User: Here is the target, a YozE SAM-like domain-containing protein from Roseococcus, possibly just one domain of it: MLSFQEYVETCRFEDSPEADFVQRAQADGRVAGASSWEELREYLEGELNADAEEMEAAKSVWQAFEQAQVR

And the starting antibody Fv: VH: EVQLVESGGGLVQPGGSLRLSCAASGFTFSSSAMHWVRQAPGKGLEWVAYIFIRNGNTYYADSVKGRFTISADTSKNTAYLQMNSLRAEDTAVYYCARKGTDEDSSLNTIDYWGQGTLVTVSS VL: DIQMTQSPSSLSASVGDRVTITCRASQSIKNYLAWYQQKPGKAPKLLIYSASSLQSGVPSRFSGSRSGTDFTLTISSLQPEDFATYYCQQNYGPIVTFGQGTKVEIK

Predicted complex (target, then binder):
């Protein structure tokens, strides 16, 4: 079973808001350790003060993670 | 209109305790986040503590960890700073401040500050 | 912690001068940077958020910019009411840090 933490360690995004978000996720175990989108959103938006651009990037990365589970 | 009113400052001896209050109005307190920021006489601004009120998560500057506790009471629309084991270097004006809301002007910043309350720690 | 190195610590300027104040972050903070103005005996006032966005009610002579981890507050034509102390502040995470402040004094 692929965790979000495992996904962000191996995914590739180039020079984009998604790449910036992956860097935050790699540096912050609470970001990478989220078990649901709602948990991630609450932490990013509420506690980390993530702006709209980063929230969209996070949602995009999370959706890519979900698609990787399906293949 | 957003208002933040601090109270509870005063003179206290080293090692003593004091509790500051920040009465909030004009916004939805329970879904908000609050900061305490202090300024020693003639010095710059120093962030002290943060609370995300919805889940109660708190964060502290290293200089106050273990001595200060930030809290909130949503039934009173009030944030608190409990200060224990006070030292002379804690002497400052203490501001409460609001994290910006999801508007086009101030998201993710401190957009409103109280007037400040003076804490003096002296023998 | 993310350190914010603000410069200069003070400057003297005349009304009408162009004034530039800088902050450098110790790591990338994207655009999570705000600028505040503080006059003696008063609480700080938000000027710029998100590095370059002007807060409502703030005169257009104030502007902010970012180049990597370097941030600049510019006052294009200094006015008498602009003599104050200015602070940058990062809000990249729940732990917040301020720059040391820049006092703008009349020459």
């Amino acid at each position: 079973m692929l965790s979000f933490q495992e996904y962000v360690e191996t995914c590739r995004f180039e020079d984009s808001p998604e790449a910036d978000f992956v860097q935050r996720a790699q540096a912050d175990g609470r970001v990478a350790g989220a078990s649901s989108w709602e948990e991630l959103r609450e932490y990013l938006e509420g506690e980390l003060n993530a702006d709209a651009e980063e929230m969209e990037a996070a949602k995009s990365v999370w959706q890519a993670f979900e698609q990787a589970q399906v293949r | 209109e957003v208002q933040l009113v601090e109270s509870g400052g005063g003179l206290v001896q080293p090692g003593g305790s004091l509790r500051l209050s920040c009465a909030a109005s004009g916004f939805t307190f329970s879904s908000s986040a609050m900061h305490w920021v202090r300024q020693a006489p003639g010095k710059g601004l120093e962030w002290v503590a943060y609370i995300f009120i919805r889940n109660g998560n708190t964060y502290y500057a290293d200089s106050v960890k273990g001595r200060f506790t930030i809290s909130a009471d949503t039934s009173k629309n009030t944030a608190y700073l409990q200060m224990n084991s006070l030292r002379a270097e804690d002497t400052a004006v203490y501001y409460c401040a609001r994290k910006g809301t999801d508007e086009d002007s101030s998201l993710n910043t401190i957009d409103y500050w109280g007037q400040g309350t003076l804490v003096t720690v002296s023998s | 912690d993310i350190q914010m190195t603000q410069s200069p610590s003070s400057l003297s300027a005349s009304v009408g001068d162009r004034v530039t104040i800088t902050c450098r972050a110790s790591q990338s903070i994207k655009n999570y940077l705000a600028w505040y103005q503080q006059k003696p005996g008063k609480a700080p006032k938000l000027l710029i958020y998100s590095a370059s966005s002007l807060q409502s009610g703030v005169p257009s002579r104030f502007s902010g910019s970012r180049s990597g981890t370097d941030f600049t507050l510019t006052i294009s034509s200094l006015q008498p009411e602009d003599f104050a102390t200015y602070y940058c502040q990062q809000n990249y995470g729940p732990i917040v840090t301020f720059g040391q402040g820049t006092k703008v004094e009349i020459k």

Where do they meet?

Model: The site is largely acidic. It spans the target's helical residues Glu42, Tyr43 and Glu45 to Glu47, the loop from Leu48 to Asp51, and helical Asp20, Arg24, Arg30 and Glu54. Antibody residues carry a VH or VL label and are numbered sequentially along each chain. All structures and binding effects here are computed, not measured.

User: VL Ile29, in CDR-L1, makes no steady target contact. Is it true that I29V would leave binding unaffected?

Model: No, predicted binding drops, and no reliable pose emerges. Contacts don't explain this, though the isoleucine may support its loop from within.

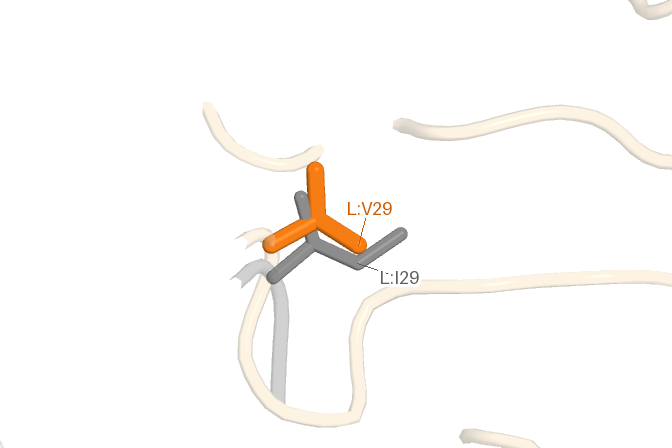
VL I29V, with the old side chain gray and the new one orange; target residues, blue in these close-ups, are too distant to appear. Here and below, any dashes link polar atoms that lie close in one sampled model; some don't hold up in repeat predictions, and the text doesn't count them.

User: VL Tyr32, in the same loop, packs against the target's Ala50 and Asp51 and hydrogen-bonds to Glu54 and the Asp51 backbone. What happens with Y32F?

Model: Binding likely falls sharply, and the model cannot place the antibody with confidence. Phenylalanine lacks only the hydroxyl, so those hydrogen bonds probably matter greatly.

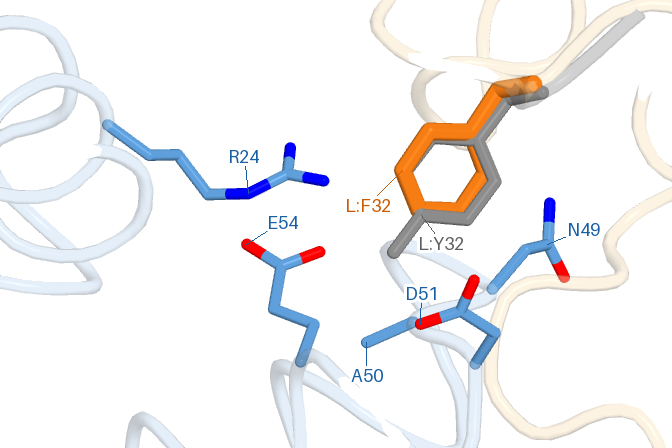
VL Y32F laid onto the earlier pose, near target Ala50, Asp51 and Glu54.

User: Threonine has a hydroxyl. Rank VL Y32T against the incumbent, our best design so far.

Model: The incumbent is predicted to bind far more strongly, and the variant's pose is uncertain. Threonine is presumably too short to put its hydroxyl where tyrosine does.

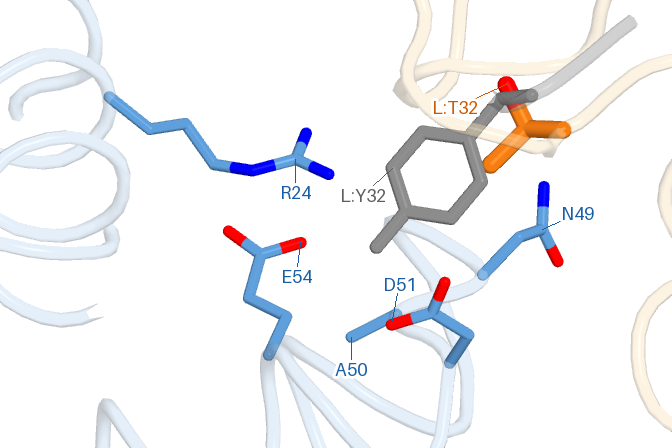
VL Y32T near target Ala50, Asp51 and Glu54.

User: VH Tyr59, in CDR-H2, packs against and hydrogen-bonds to the target's Glu47. Would VH Y59L + VL Y32L, replacing both tyrosines, leave binding unaffected?

Model: No, predicted binding drops steeply, with no dependable pose. Leucine cannot form either tyrosine's side-chain hydrogen bonds. Given the other results at VL 32, that edit alone might account for the loss.

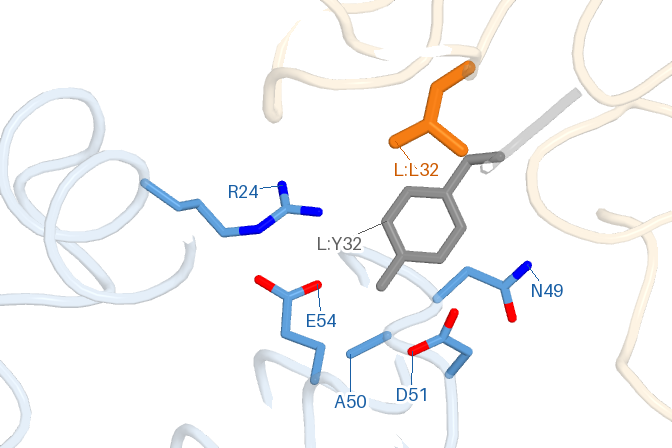
VL Y32L near target Ala50, Asp51 and Glu54.

User: VL Asn91, in CDR-L3, only grazes the target's Leu48 and Asn49. What happens with N91Y?

Model: Binding likely goes up, and this design becomes the incumbent. VL Tyr91 packs against Asn49 and hydrogen-bonds to it through its own backbone, while VH Lys99 gains a hydrogen bond to Asn49 too. The ring plausibly fills spare room and steadies this target loop.

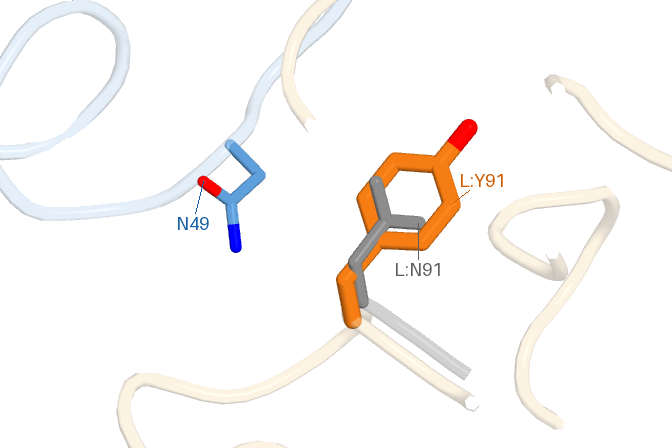
VL N91Y beside target Asn49.

User: VH Asn55, in CDR-H2, hydrogen-bonds to the target's Glu47. How does N55E rank against the incumbent?

Model: The incumbent looks far stronger. The new glutamate lies close to the target's Glu42. VL Pro94 gains packing on Glu47, but the VH Arg54 salt bridge to Glu42 and the VL Tyr92 backbone bond to Arg24 disappear. Repulsion from this acidic patch is the likely cause.

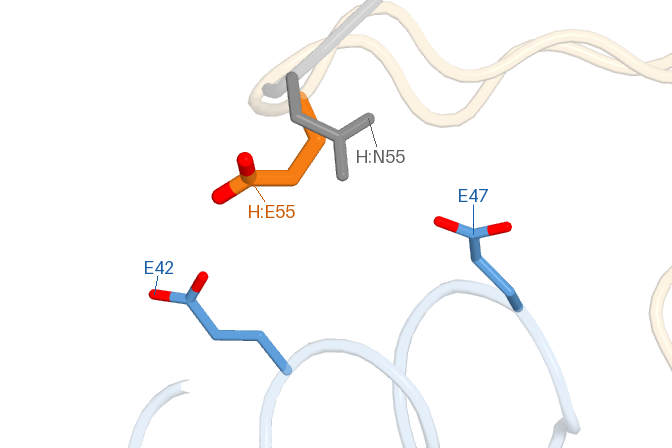
VH N55E near target Glu42 and Glu47.

User: VH Thr101 and Thr109, in CDR-H3, have no steady hold on the target. Is it true that T101V + T109G would leave binding unaffected?

Model: Yes, predicted binding is essentially unchanged, and the incumbent stays. Neither new residue makes steady contact. VH Asn108 loses its hydrogen bonds to the backbone of the target's Asn49 and Ala50, apparently at little net cost.

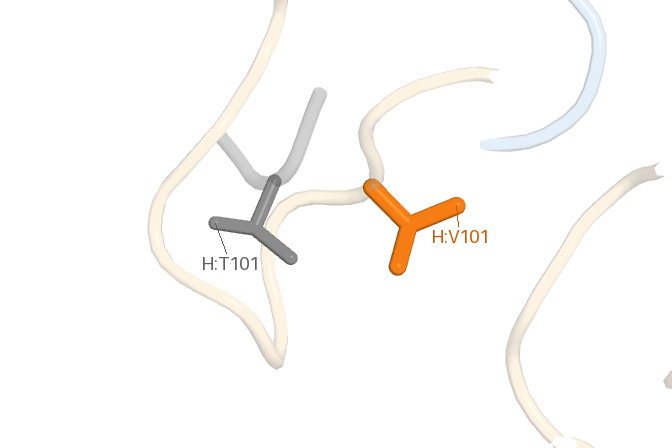
VH T101V, with no target residue near enough to draw.

User: VL Tyr92 packs against the target's Arg24 and bonds to it through its own backbone, while VL Tyr32 holds Ala50, Asp51 and Glu54. What happens with VL Y32F + Y92F?

Model: Binding likely goes down a long way, and the pose is unresolved. Y32F alone already has a large effect, so this says little about the hydroxyl of VL Tyr92.

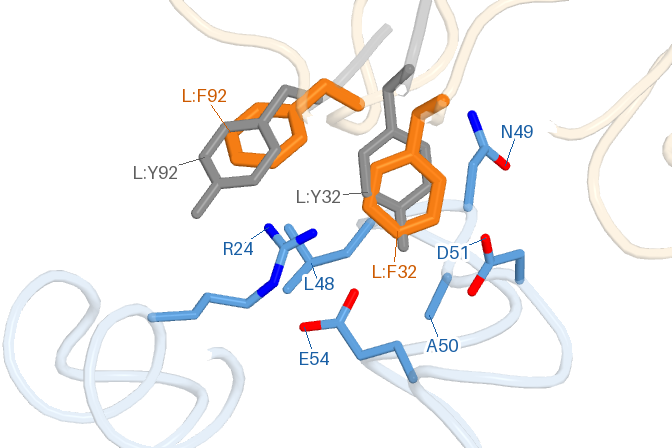
VL Y32F + Y92F near target Arg24, Asn49, Asp51 and Glu54.

User: VL Pro94, in CDR-L3, rests against the target's Leu48. Rank P94R against the incumbent.

Model: The incumbent is predicted to bind more strongly. The arginine packs against Tyr43, Glu47 and Leu48 and hydrogen-bonds to Tyr43, but it also approaches the target's Arg30. Repulsion between the two positive charges may outweigh the added contacts.

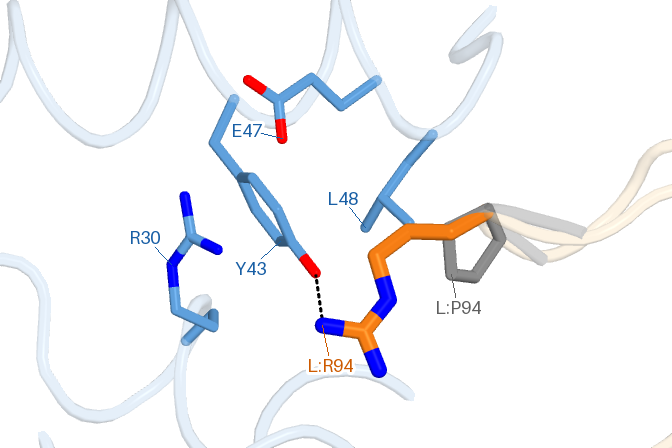
VL P94R among target Arg30, Tyr43, Glu47 and Leu48.

User: VH Arg54 forms a salt bridge with the target's Glu42, and VL Pro94 again touches Leu48. Would VH R54K + VL P94I leave binding unaffected?

Model: No, predicted binding rises greatly, making this the new incumbent. VH Lys54 keeps the salt bridge and also packs against Glu42. VL Ile94 reaches Tyr43, Glu47 and Leu48, as arginine does, but brings no charge toward Arg30. That seems a good fit, although this design alone cannot divide the credit.

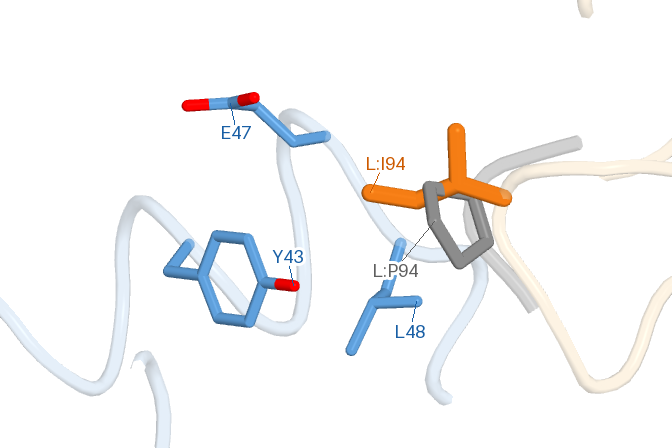
VL P94I beside target Tyr43, Glu47 and Leu48.

User: VH Asn108 packs against the target's Asn49 and bonds to the backbone of Asn49 and Ala50. VL Gly93 just brushes Leu48 and Asn49. What happens with VH N108Y + VL G93E?

Model: Binding likely falls sharply. VH Tyr108 packs against Asn49, Ala50 and Asp51 without the old hydrogen bonds. VL Glu93 makes a backbone bond to Asn49, while VL Tyr32 loses a bond to Asp51. Since the VH Asn108 bonds look dispensable in T101V + T109G, crowding or the added negative charge seems the likelier cause, but neither edit is isolated.

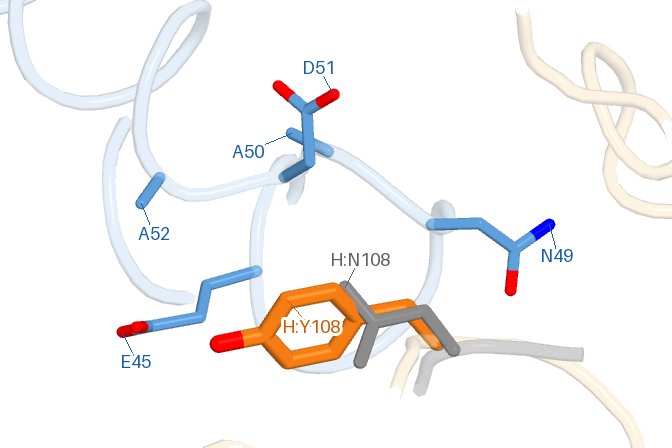
VH N108Y near target Asn49, Ala50 and Asp51.

User: VH Phe52, in CDR-H2, lies against the target's Gly46 and Glu47. How does F52G rank against the incumbent?

Model: The incumbent appears far stronger, and the variant has no convincing pose. Target Gly46, having no side chain, leaves a surface that a flat ring can cover. Glycine at VH 52 probably leaves a gap there and may loosen its loop.

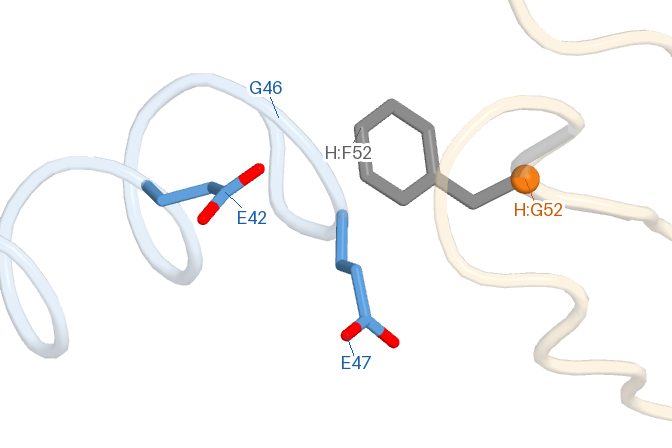
VH F52G laid onto the earlier pose, near target Glu42, Gly46 and Glu47.

User: VL Ile94 packs against the target's Tyr43, Glu47 and Leu48. Is it true that reverting it with I94P would leave binding unaffected?

Model: No, predicted binding drops a great deal. Proline touches only Leu48, and VH Tyr59 gaining packing on Glu47 does not make up for it. Because VH Lys54 remains, this isolates the isoleucine and suggests that its wider packing supplies much of the earlier pair's gain.

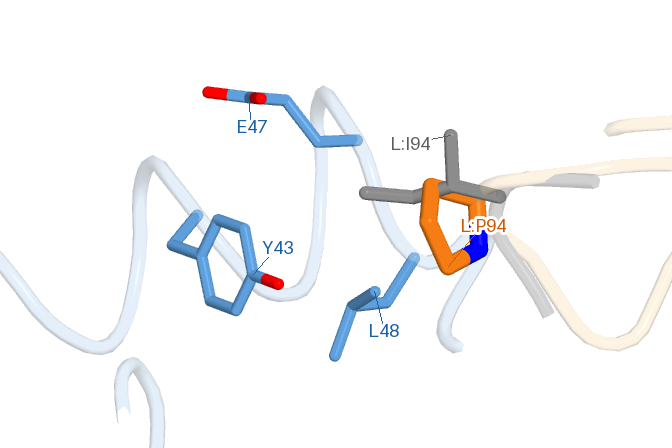
VL I94P beside target Tyr43, Glu47 and Leu48.

User: VH Tyr59 now hydrogen-bonds to the target's Arg30 and Glu47, and VL Tyr91 packs against and bonds to Asn49. What happens with VH Y59H + VL Y91D?

Model: Binding likely goes down heavily, with no trustworthy pose. Histidine may be too short to bridge both partners, and aspartate trades a ring for negative charge near an acidic surface. Either could be responsible.

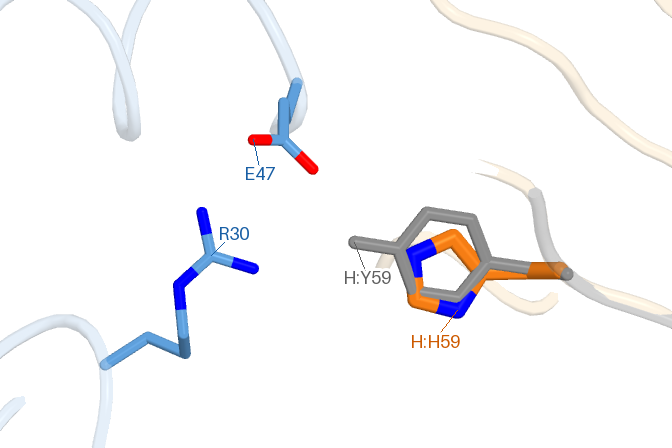
VH Y59H laid onto the earlier pose, near target Arg30 and Glu47.

User: VH Asn55 still bonds to the target's Glu47, while VH Ser105, in CDR-H3, makes no steady contact. Rank N55L + S105N against the incumbent.

Model: The incumbent is predicted to be far stronger, and the variant's placement is uncertain. Leucine, like the glutamate tried there, cannot normally donate a side-chain hydrogen bond to Glu47. That may explain the loss, though S105N could contribute.

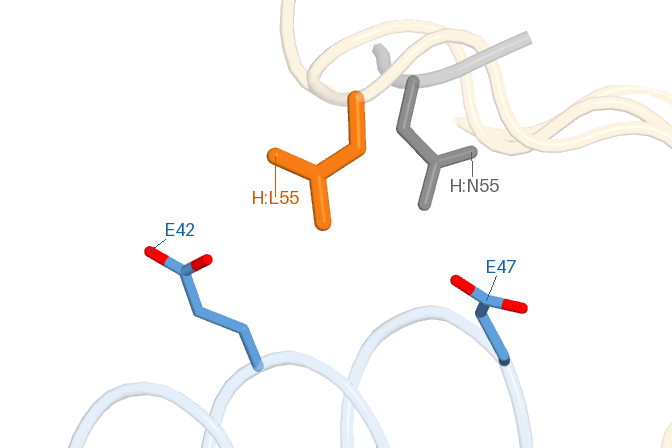
VH N55L near target Glu42 and Glu47.

User: Which design is best overall?

Model: The one carrying VH R54K + VL N91Y + VL P94I. It has a confidently modelled interface and is predicted to bind far better than the start.

Its sequence is: VH: EVQLVESGGGLVQPGGSLRLSCAASGFTFSSSAMHWVRQAPGKGLEWVAYIFIKNGNTYYADSVKGRFTISADTSKNTAYLQMNSLRAEDTAVYYCARKGTDEDSSLNTIDYWGQGTLVTVSS VL: DIQMTQSPSSLSASVGDRVTITCRASQSIKNYLAWYQQKPGKAPKLLIYSASSLQSGVPSRFSGSRSGTDFTLTISSLQPEDFATYYCQQYYGIIVTFGQGTKVEIK

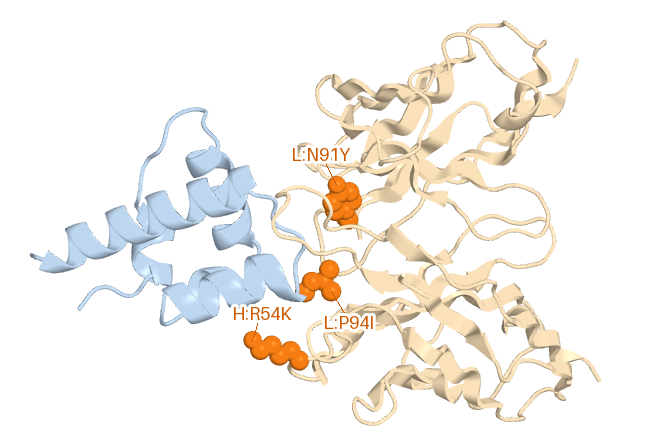
The final complex, with the target pale blue, the antibody pale orange and the changed side chains as orange spheres.

User: So what does this target want from a binder?

Model: The predictions favor hydrogen-bond donors facing its acidic residues, backed by close packing. The clearest preferences are tyrosine at VL 32 for Asp51 and Glu54, a ring at VL 91 against Asn49, an uncharged hydrophobic side chain like isoleucine at VL 94 against Tyr43, Glu47 and Leu48, and phenylalanine at VH 52 over Gly46.

The modelled interface also surrounds Glu47 with VH Tyr50, Asn55, Asn57 and Tyr59, and pairs Glu42 with a positive residue at VH 54. VH Lys99 and Asn108 hold the loop around Asn49, and VL Tyr92 meets Arg24. Most of these are not tested singly.

The predictions argue against negative charge at VH 55 near Glu42, positive charge at VL 94 near Arg30, removing the VL Tyr32 hydroxyl or the VH Phe52 ring, and trimming VL Ile29, even though it makes no steady target contact.